User: The target is a winged helix-turn-helix transcriptional regulator from Weissella koreensis: MMLNDIGGKIKAASLLTDREFTRRVENKKLSATQLRFLKFIVLNRDNNLTTKQIERASLQGHATVSGVLRRLIRDGYTIESVNIHDRREKFIEPTEKGIQLVVANDKYLEIIDTMMLKDVSEDELDLLNRILDKIVTNLSSQI
The starting design is a 66-residue minibinder: DDDDEEELRRLLRAASSIRDPEQRLAARANILFFFPFSSSMSERAQKLMQRAFAAVMRALDELERR

Computed backbone of the complex, before any changes:
Amino acid sequence: MMLNDIGGKIKAASLLTDREFTRRVENKKLSATQLRFLKFIVLNRDNNLTTKQIERASLQGHATVSGVLRRLIRDGYTIESVNIHDRREKFIEPTEKGIQLVVANDKYLEIIDTMMLKDVSEDELDLLNRILDKIVTNLSSQI
Amino acid sequence: DDDDEEELRRLLRAASSIRDPEQRLAARANILFFFPFSSSMSERAQKLMQRAFAAVMRALDELERR
Repeated sequence: MMLNDIGGKIKAASLLTDREFTRRVENKKLSATQLRFLKFIVLNRDNNLTTKQIERASLQGHATVSGVLRRLIRDGYTIESVNIHDRREKFIEPTEKGIQLVVANDKYLEIIDTMMLKDVSEDELDLLNRILDKIVTNLSSQI
Repeated sequence: DDDDEEELRRLLRAASSIRDPEQRLAARANILFFFPFSSSMSERAQKLMQRAFAAVMRALDELERR
């Protein structure tokens, strides 16, 4: 049986995608990961989003998530408030500055998708999406 | 714009094959976090995403209380 390095290819694609985001981010102080978190916070601003929910959803460890959120708060992109009914729980909301940063960088998702999918047919993309969903499902069932 | 909504619904159904309820809900939360959304995504797809995430988180909280 020949070993197929699918994991290596996925890692390489992820790193190159993040590099393209970082190269294009206008303020250049946010990584692709930090921008992804900020976009999620902006999208869910009406949902009483908590830090615990972000940790559960992000596939990142507690320390990594805490570092990202602290950086976003420090730089004025999000604010944190304590739930008075459960002081261990913290709500996260975007600031206007954070919303504006997401809007300013939104066009780069389309640009990177266009670059990534050059010479990839619609059928190939559909198949790729289905395969990636299965991989995520298979690996998620081990947690 | 309706394509985004349809794709999101498809992704959420794809996790239904996971038998353990907590793992299934966690997978759905992960799918929602990593869904490639933007401000140009249709308003319907954005609202579906918001509602789906809230519902998944409520269900996870209920399981953890047991």
Where do they meet?

Expert: The binder's second and third helices cover a largely helical target surface including Arg36, Phe40, Leu43 and Gln53 through Leu59. Its first helix and the following loop reach target Asp133 and Thr137. Every structure and binding outcome here is computed, not measured. Each step makes substitutions in the incumbent, the best binder so far, and is compared with it.

User: Binder Arg10 forms a salt bridge with target Asp133, and Ala29 rests against target Ala57. If we change arginine 10 to glutamate and alanine 29 to isoleucine, do we lose affinity?

Expert: Yes, predicted affinity falls, so we keep the starting design. No reliable pose emerges. Glutamate could repel target Asp133 and isoleucine could crowd Ala57, but their effects are not separated.

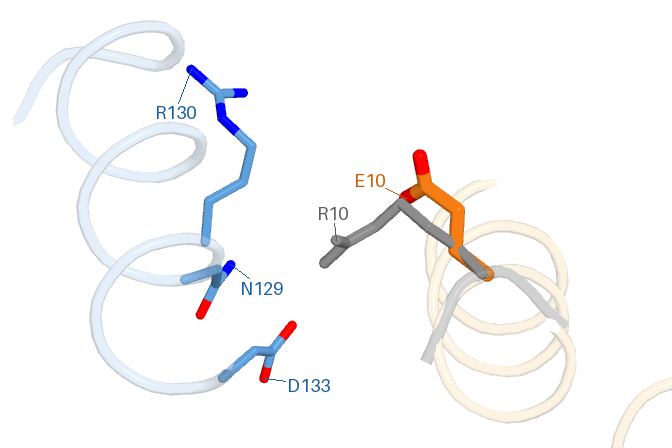
Arginine 10 to glutamate, overlaid on the earlier pose, with the old side chain gray, the new orange, and target Asn129, Arg130 and Asp133 blue. Here and below, any dashes link polar atoms that lie close in one sampled model; a bond that most other predictions lack is treated as absent in the text.

User: Should glutamate 7 to asparagine, phenylalanine 33 to leucine, phenylalanine 53 to serine and leucine 60 to methionine together be considered a gain-of-binding variant? Both phenylalanines contact target Phe40 and Ala57, among others, Leu60 meets target Arg56, and Glu7 has no steady partner.

Expert: No, predicted binding drops sharply, and we discard it. The complex becomes uncertain, plausibly because two central rings disappear together.

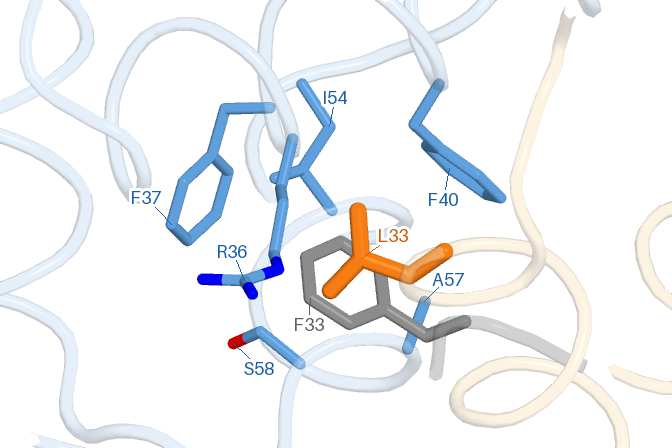
Phenylalanine 33 to leucine, near target Arg36, Phe37, Phe40 and Ala57.

User: Ala26, in the second helix, makes no lasting target contact. Could alanine 26 to glutamine weaken the interaction?

Expert: Unlikely; it is predicted to strengthen it, and becomes the incumbent. Gln26 hydrogen-bonds to the backbone of target Arg56, apparently spanning a gap that alanine cannot.

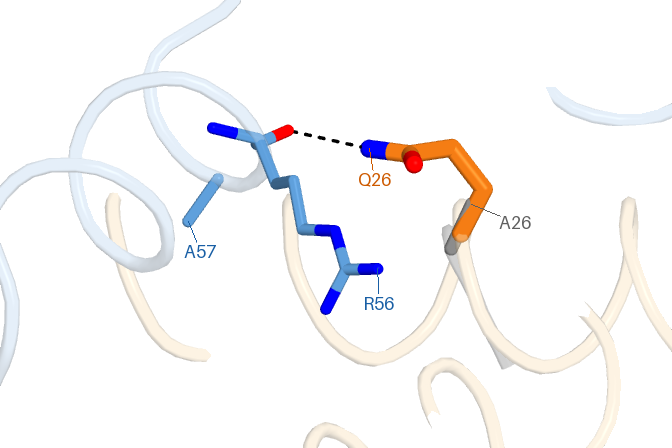
Alanine 26 to glutamine, beside target Arg56 and Ala57.

User: In the third helix, Met57 lies against target Gln53 and Arg56, and Leu60 grazes that arginine. If we change methionine 57 to tyrosine and leucine 60 to aspartate, do we lose affinity?

Expert: Yes, predicted affinity falls steeply, and the incumbent stays. No dependable pose remains. Aspartate might destabilize the helix, or tyrosine might fit poorly.

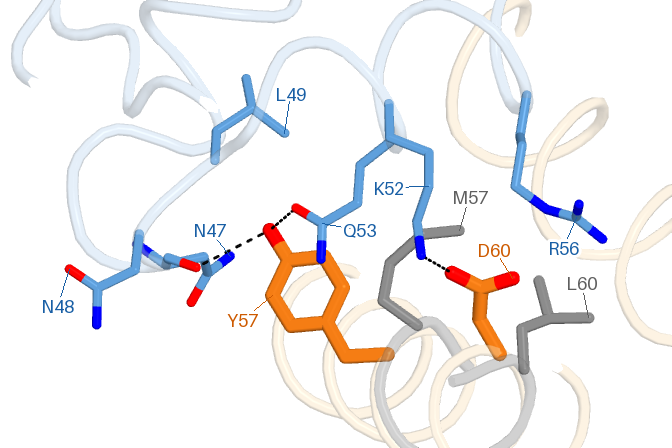
Methionine 57 to tyrosine and leucine 60 to aspartate, near target Lys52, Gln53 and Arg56.

User: At that same contact, should methionine 57 to phenylalanine be considered a gain-of-binding variant?

Expert: No, predicted binding is about neutral, so methionine stays. The ring keeps both partners, while target Arg56 trades its salt bridge with binder Asp61 for one with Glu22. Bulk alone therefore seems tolerable here.

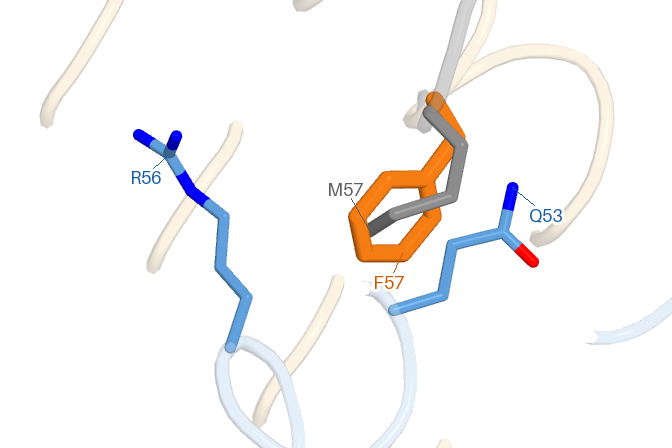
Methionine 57 to phenylalanine, beside target Gln53 and Arg56.

User: Binder Ala29 sits against target Ala57. Could alanine 29 to methionine weaken the interaction?

Expert: Yes, it is predicted to weaken it greatly, and is dropped. The binder has no trustworthy placement. Together with the isoleucine result, this suggests that the surfaces meet too closely for a large side chain.

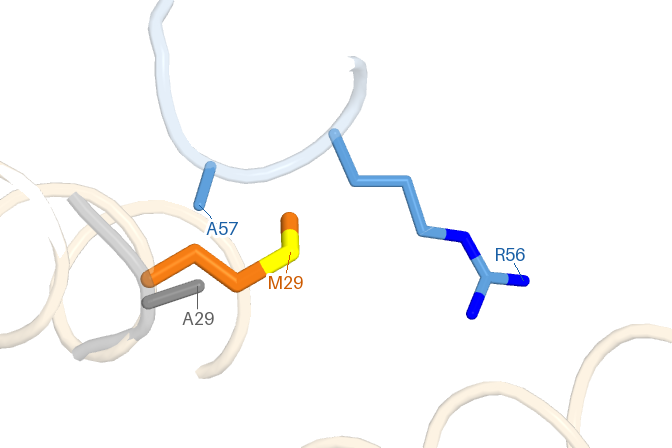
Alanine 29 to methionine, overlaid on the earlier pose near target Arg56 and Ala57.

User: Phe34 contacts target Arg36, Ser58 and Leu59, while Gln50 rests on target Leu43 and hydrogen-bonds to its backbone and to Asn47. If we change phenylalanine 34 to aspartate and glutamine 50 to arginine, do we lose affinity?

Expert: Yes, predicted affinity falls heavily, so neither is kept. The pose is unresolved. Replacing a packed ring with a charge could be costly, as could disturbing glutamine's hydrogen bonding.

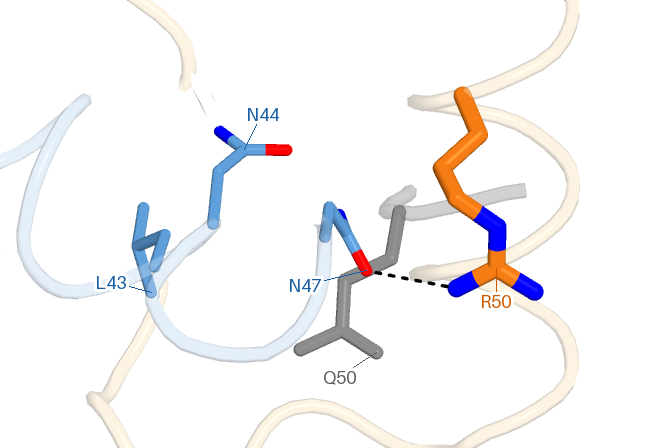
Glutamine 50 to arginine, near target Leu43, Asn44 and Asn47.

User: With those same Gln50 contacts, should glutamine 50 to tyrosine alone be considered a gain-of-binding variant?

Expert: No, it loses much of its predicted binding, and glutamine stays. Tyrosine still touches target Asn47 and bonds to the Asp46 backbone, but abandons Leu43. Glutamine's fit against Leu43 seems more valuable than the replacement bond.

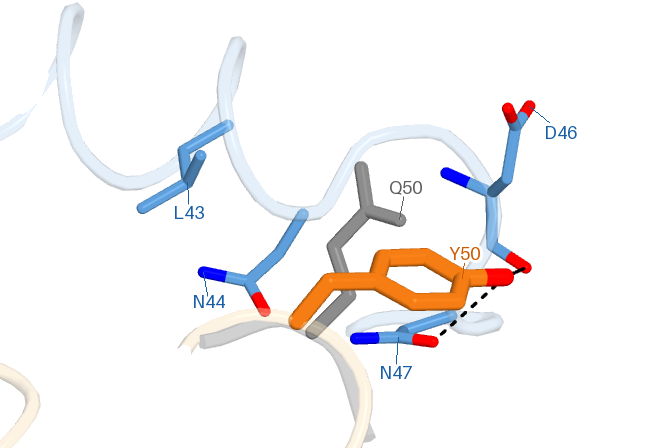
Glutamine 50 to tyrosine, near target Leu43, Asp46 and Asn47.

User: Besides Gln50's contacts, Leu32 brushes target Phe40, Ser38 brushes target Asp106, and Glu64 pairs with target Lys52 and Arg56. Could leucine 32 to valine, serine 38 to asparagine, glutamine 50 to methionine and glutamate 64 to leucine weaken the interaction?

Expert: Yes, the prediction is far weaker, and the incumbent holds. No convincing complex forms. Removing the polar groups at 50 and 64 is a plausible cause, though neither is isolated.

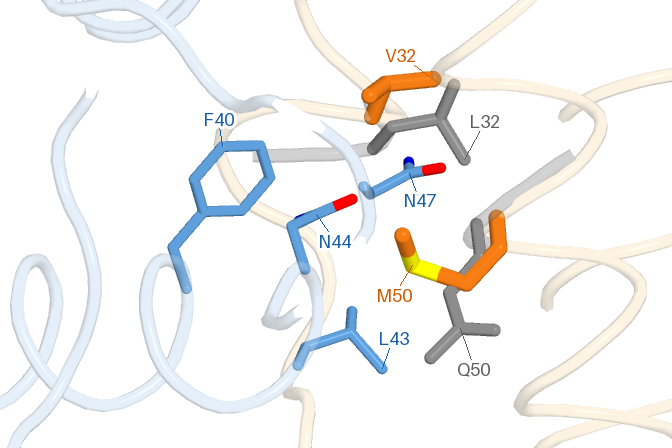
Glutamine 50 to methionine and leucine 32 to valine, overlaid on the earlier pose near target Phe40, Leu43 and Asn47.

User: Ile18, in the first loop, covers target Thr137, Ser140 and Ser141, and Gln26 bonds to target Arg56. If we change isoleucine 18 to proline and glutamine 26 to valine, do we lose affinity?

Expert: Yes, predicted affinity falls, and both are rejected. Proline retains only Ser141, and valine cannot make glutamine's hydrogen bond. Binder Asn30 picks up the Arg56 backbone, apparently without compensating.

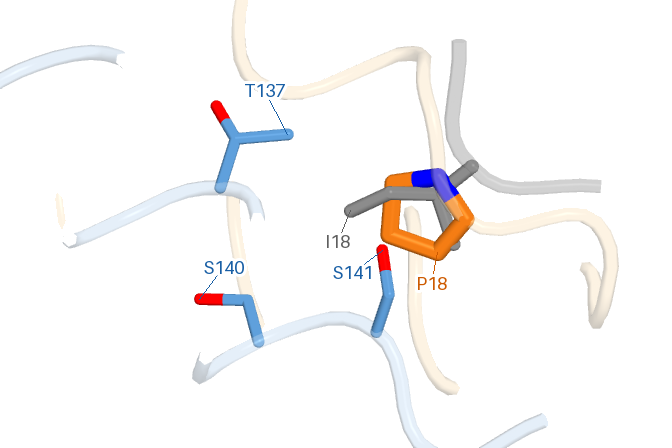
Isoleucine 18 to proline, near target Thr137, Ser140 and Ser141.

User: Binder Phe33 nestles among target Arg36, Phe37, Phe40, Ala57 and Ser58; binder Phe37 contacts target Lys39 and Leu43. Should phenylalanine 33 to isoleucine with phenylalanine 37 to leucine be considered a gain-of-binding variant?

Expert: No, predicted binding is much poorer, so both rings stay. There is no credible pose, suggesting that smaller hydrophobic groups cannot fill one or both spaces.

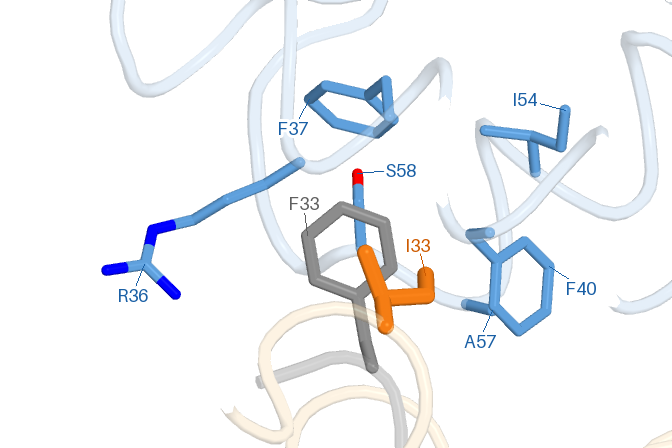
Phenylalanine 33 to isoleucine, among target Arg36, Phe37, Phe40 and Ala57.

User: Leu11 skims target Asp133, and Gln23 touches target Ser141 and Gln142, bonding to the latter's backbone. Could leucine 11 to alanine and glutamine 23 to lysine weaken the interaction?

Expert: Unlikely; the pair is predicted to strengthen it and becomes the incumbent. Lys23 keeps only Ser141, Ala11 still skims Asp133, and binder Ala14 now rests on that aspartate. These contacts do not clearly explain the gain.

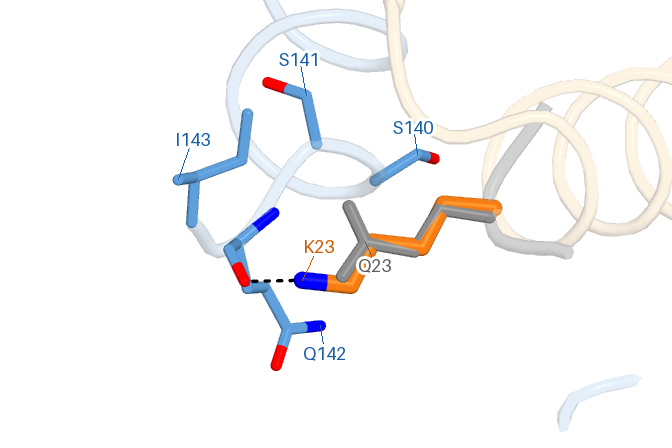
Glutamine 23 to lysine, near target Ser141, Gln142 and Ile143.

User: Ala11 hardly reaches target Asp133, while binder Phe37 lies on target Lys39 and Leu43, with a backbone hydrogen bond to Lys39. If we change alanine 11 to arginine and phenylalanine 37 to tryptophan, do we lose affinity?

Expert: No, we gain predicted affinity and carry both forward. Tryptophan preserves those contacts, and arginine lightly touches target Asn129 and Asp133. A broader ring or a positive charge near aspartate could each help.

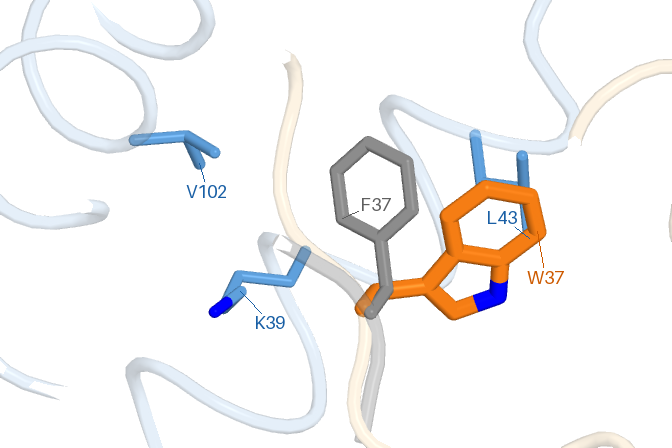
Phenylalanine 37 to tryptophan, near target Lys39, Leu43 and Val102.

User: Ala15 grazes target Thr137, and Phe34 sits against target Arg36, Ser58 and Leu59. Should alanine 15 to asparagine with phenylalanine 34 to tyrosine be considered a gain-of-binding variant?

Expert: No, it loses predicted binding and is set aside. Tyrosine bonds to the Ser58 backbone but leaves Leu59. Asn15 still grazes Thr137, but binder Ala14 loses its hydrogen bond there. Either loss could matter.

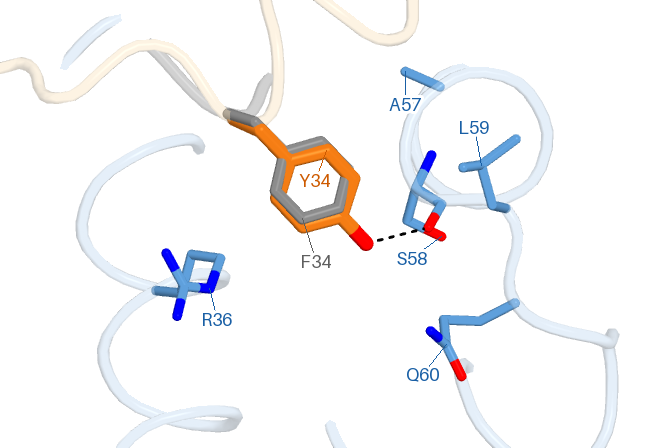
Phenylalanine 34 to tyrosine, near target Arg36, Ser58 and Leu59.

User: Ser17 brushes target Thr137, Lys23 meets target Ser141 and Gln142, Ala27 brushes target Ser140, and Phe33 keeps its central contacts. Could serine 17 to aspartate, lysine 23 to methionine, alanine 27 to leucine and phenylalanine 33 to tyrosine weaken the interaction?

Expert: Yes, it likely weakens it in the predictions, so none is retained. Leu27 gains packing on Ser140 as binder Ile18 loses it, Asp17 disengages, Met23 loses Gln142, and Tyr33 loses target Phe37. The cost may be shared.

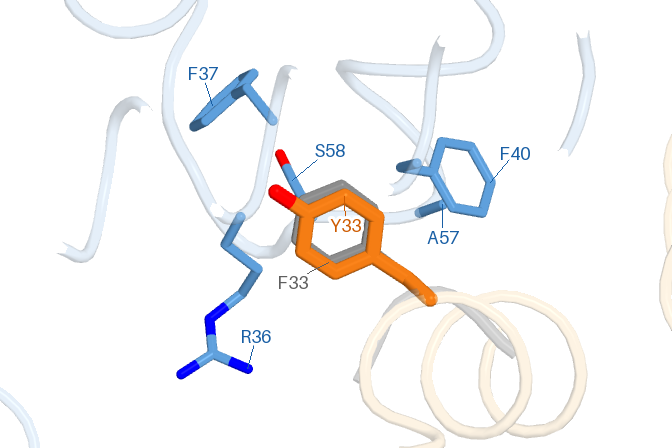
Phenylalanine 33 to tyrosine, among target Arg36, Phe37, Phe40 and Ala57.

User: Ile18 spans target Thr137, Ser140 and Ser141, and Asp61 forms a salt bridge with target Arg56. If we change isoleucine 18 to threonine and aspartate 61 to glutamate, do we lose affinity?

Expert: Yes, predicted affinity falls, and the incumbent remains. Threonine keeps only Thr137. Glu61 loses the bridge, although binder Glu22 forms another. Side-chain size may matter at either position.

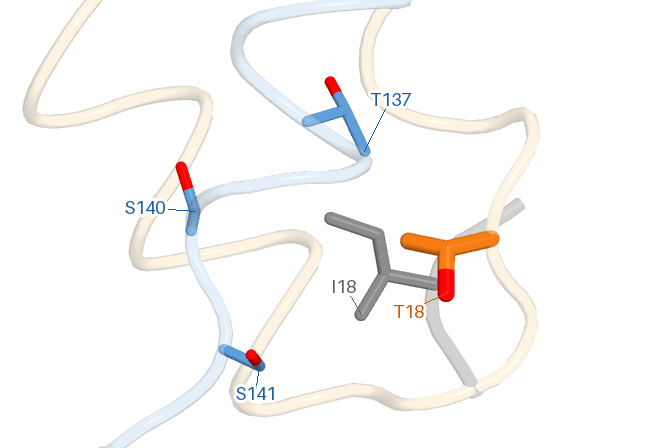
Isoleucine 18 to threonine, near target Thr137, Ser140 and Ser141.

User: Asn30 bonds to the target Ala57 backbone and touches Leu59; binder Glu6, Glu7 and Pro36 have no steady partners. Should glutamate 6 to arginine, glutamate 7 to arginine, asparagine 30 to tyrosine and proline 36 to serine be considered a gain-of-binding variant?

Expert: Yes, it gains predicted binding and becomes the incumbent. Tyr30 covers Ala57 and Leu59, while Ser36 touches target Phe40 and makes a backbone hydrogen bond with Lys39. Binder Trp37 shifts from target Leu43 toward Phe21 and Leu35. The arginines find no steady partners, so repacking seems the likelier explanation, though no substitution is isolated.

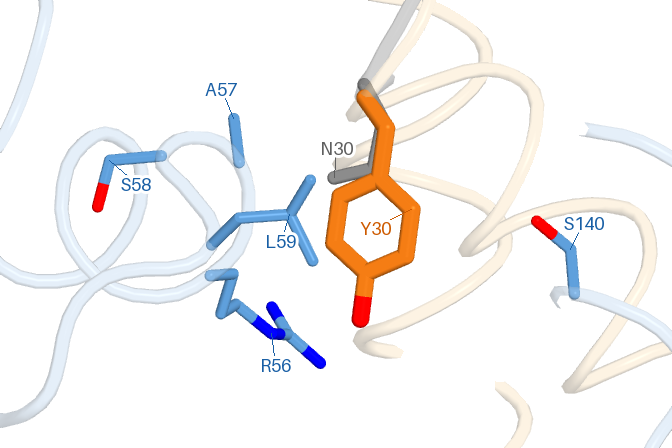
Asparagine 30 to tyrosine, near target Ala57, Ser58 and Leu59.

User: Phe34 contacts target Arg36, Ser58 and Leu59, Met49 target Leu43, Met57 target Gln53, and Glu64 target Lys52 and Arg56. Could phenylalanine 34 to leucine, methionine 49 to tryptophan, methionine 57 to lysine and glutamate 64 to lysine weaken the interaction?

Expert: Yes, it is expected to weaken it severely, and is discarded. Leu34 loses contact, and Lys64 exchanges its salt bridges for a like charge near Lys52. These losses probably outweigh Trp49's wider packing and Lys57's bond to the target Asn47 backbone.

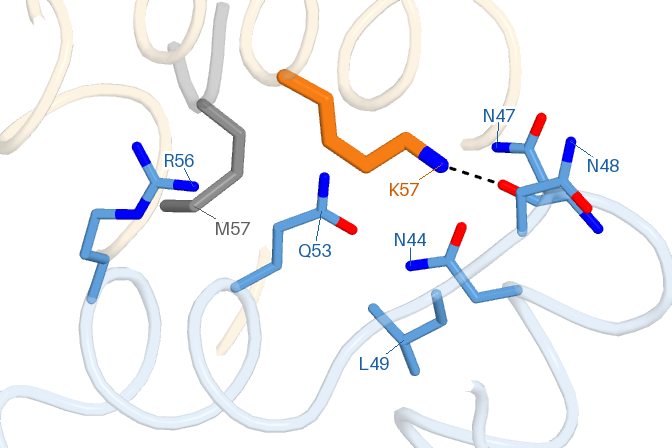
Methionine 57 to lysine, near target Asn47, Gln53 and Arg56.

User: Gln46, in the third helix, leans on target Leu43. If we change glutamine 46 to glutamate, do we lose affinity?

Expert: No, predicted affinity is roughly kept, and the incumbent stays. Glutamate makes the same contact, suggesting that shape matters more than charge here.

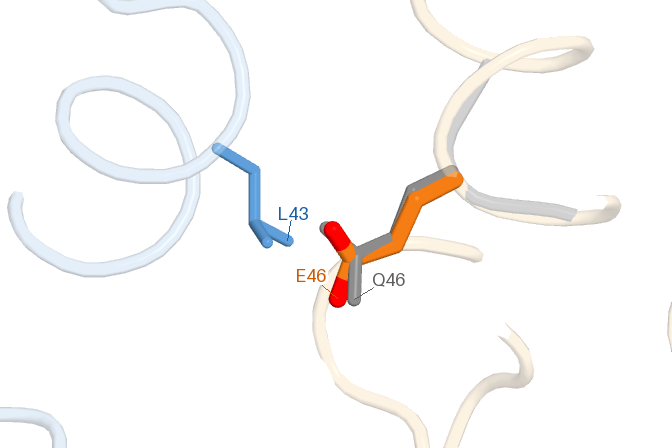
Glutamine 46 to glutamate, beside target Leu43.

User: Which design is best overall, and what does this target want?

Expert: The best carries Arg6, Arg7, Arg11, Lys23, Gln26, Tyr30, Ser36 and Trp37, and has a confidently modelled interface and far better predicted binding than the start: DDDDERRLRRRLRAASSIRDPEKRLQARAYILFFFSWSSSMSERAQKLMQRAFAAVMRALDELERR

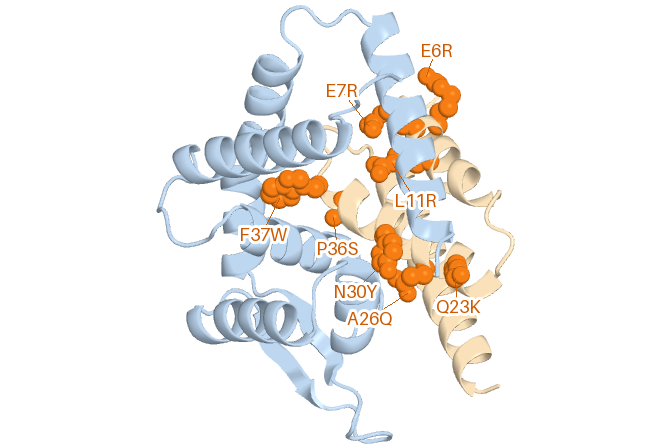
The final complex, with the target pale blue, the binder pale orange, and side chains that differ from the start as orange spheres.

The predictions favor an aromatic center: binder Phe33 and Phe53 around target Phe40 and Ala57, Tyr30 and Phe34 on target Leu59, and Trp37 toward target Phe21, Leu35 and Leu109. Single substitutions give the clearest guidance: keep position 29 small, and use glutamine at 26 and 50 to reach the target backbone at Arg56 and Leu43.

At the edges, they favor Ile18 across target Thr137, Ser140 and Ser141, Arg11 pairing with target Asp133, and acidic residues at 61 and 64 facing target Arg56 and Lys52. Position 57 tolerates phenylalanine and position 46 glutamate. The predictions argue against bulk at 29, replacing Gln50 and, from combined substitutions only, shrinking the central rings or Ile18, or removing the negative charge at 64.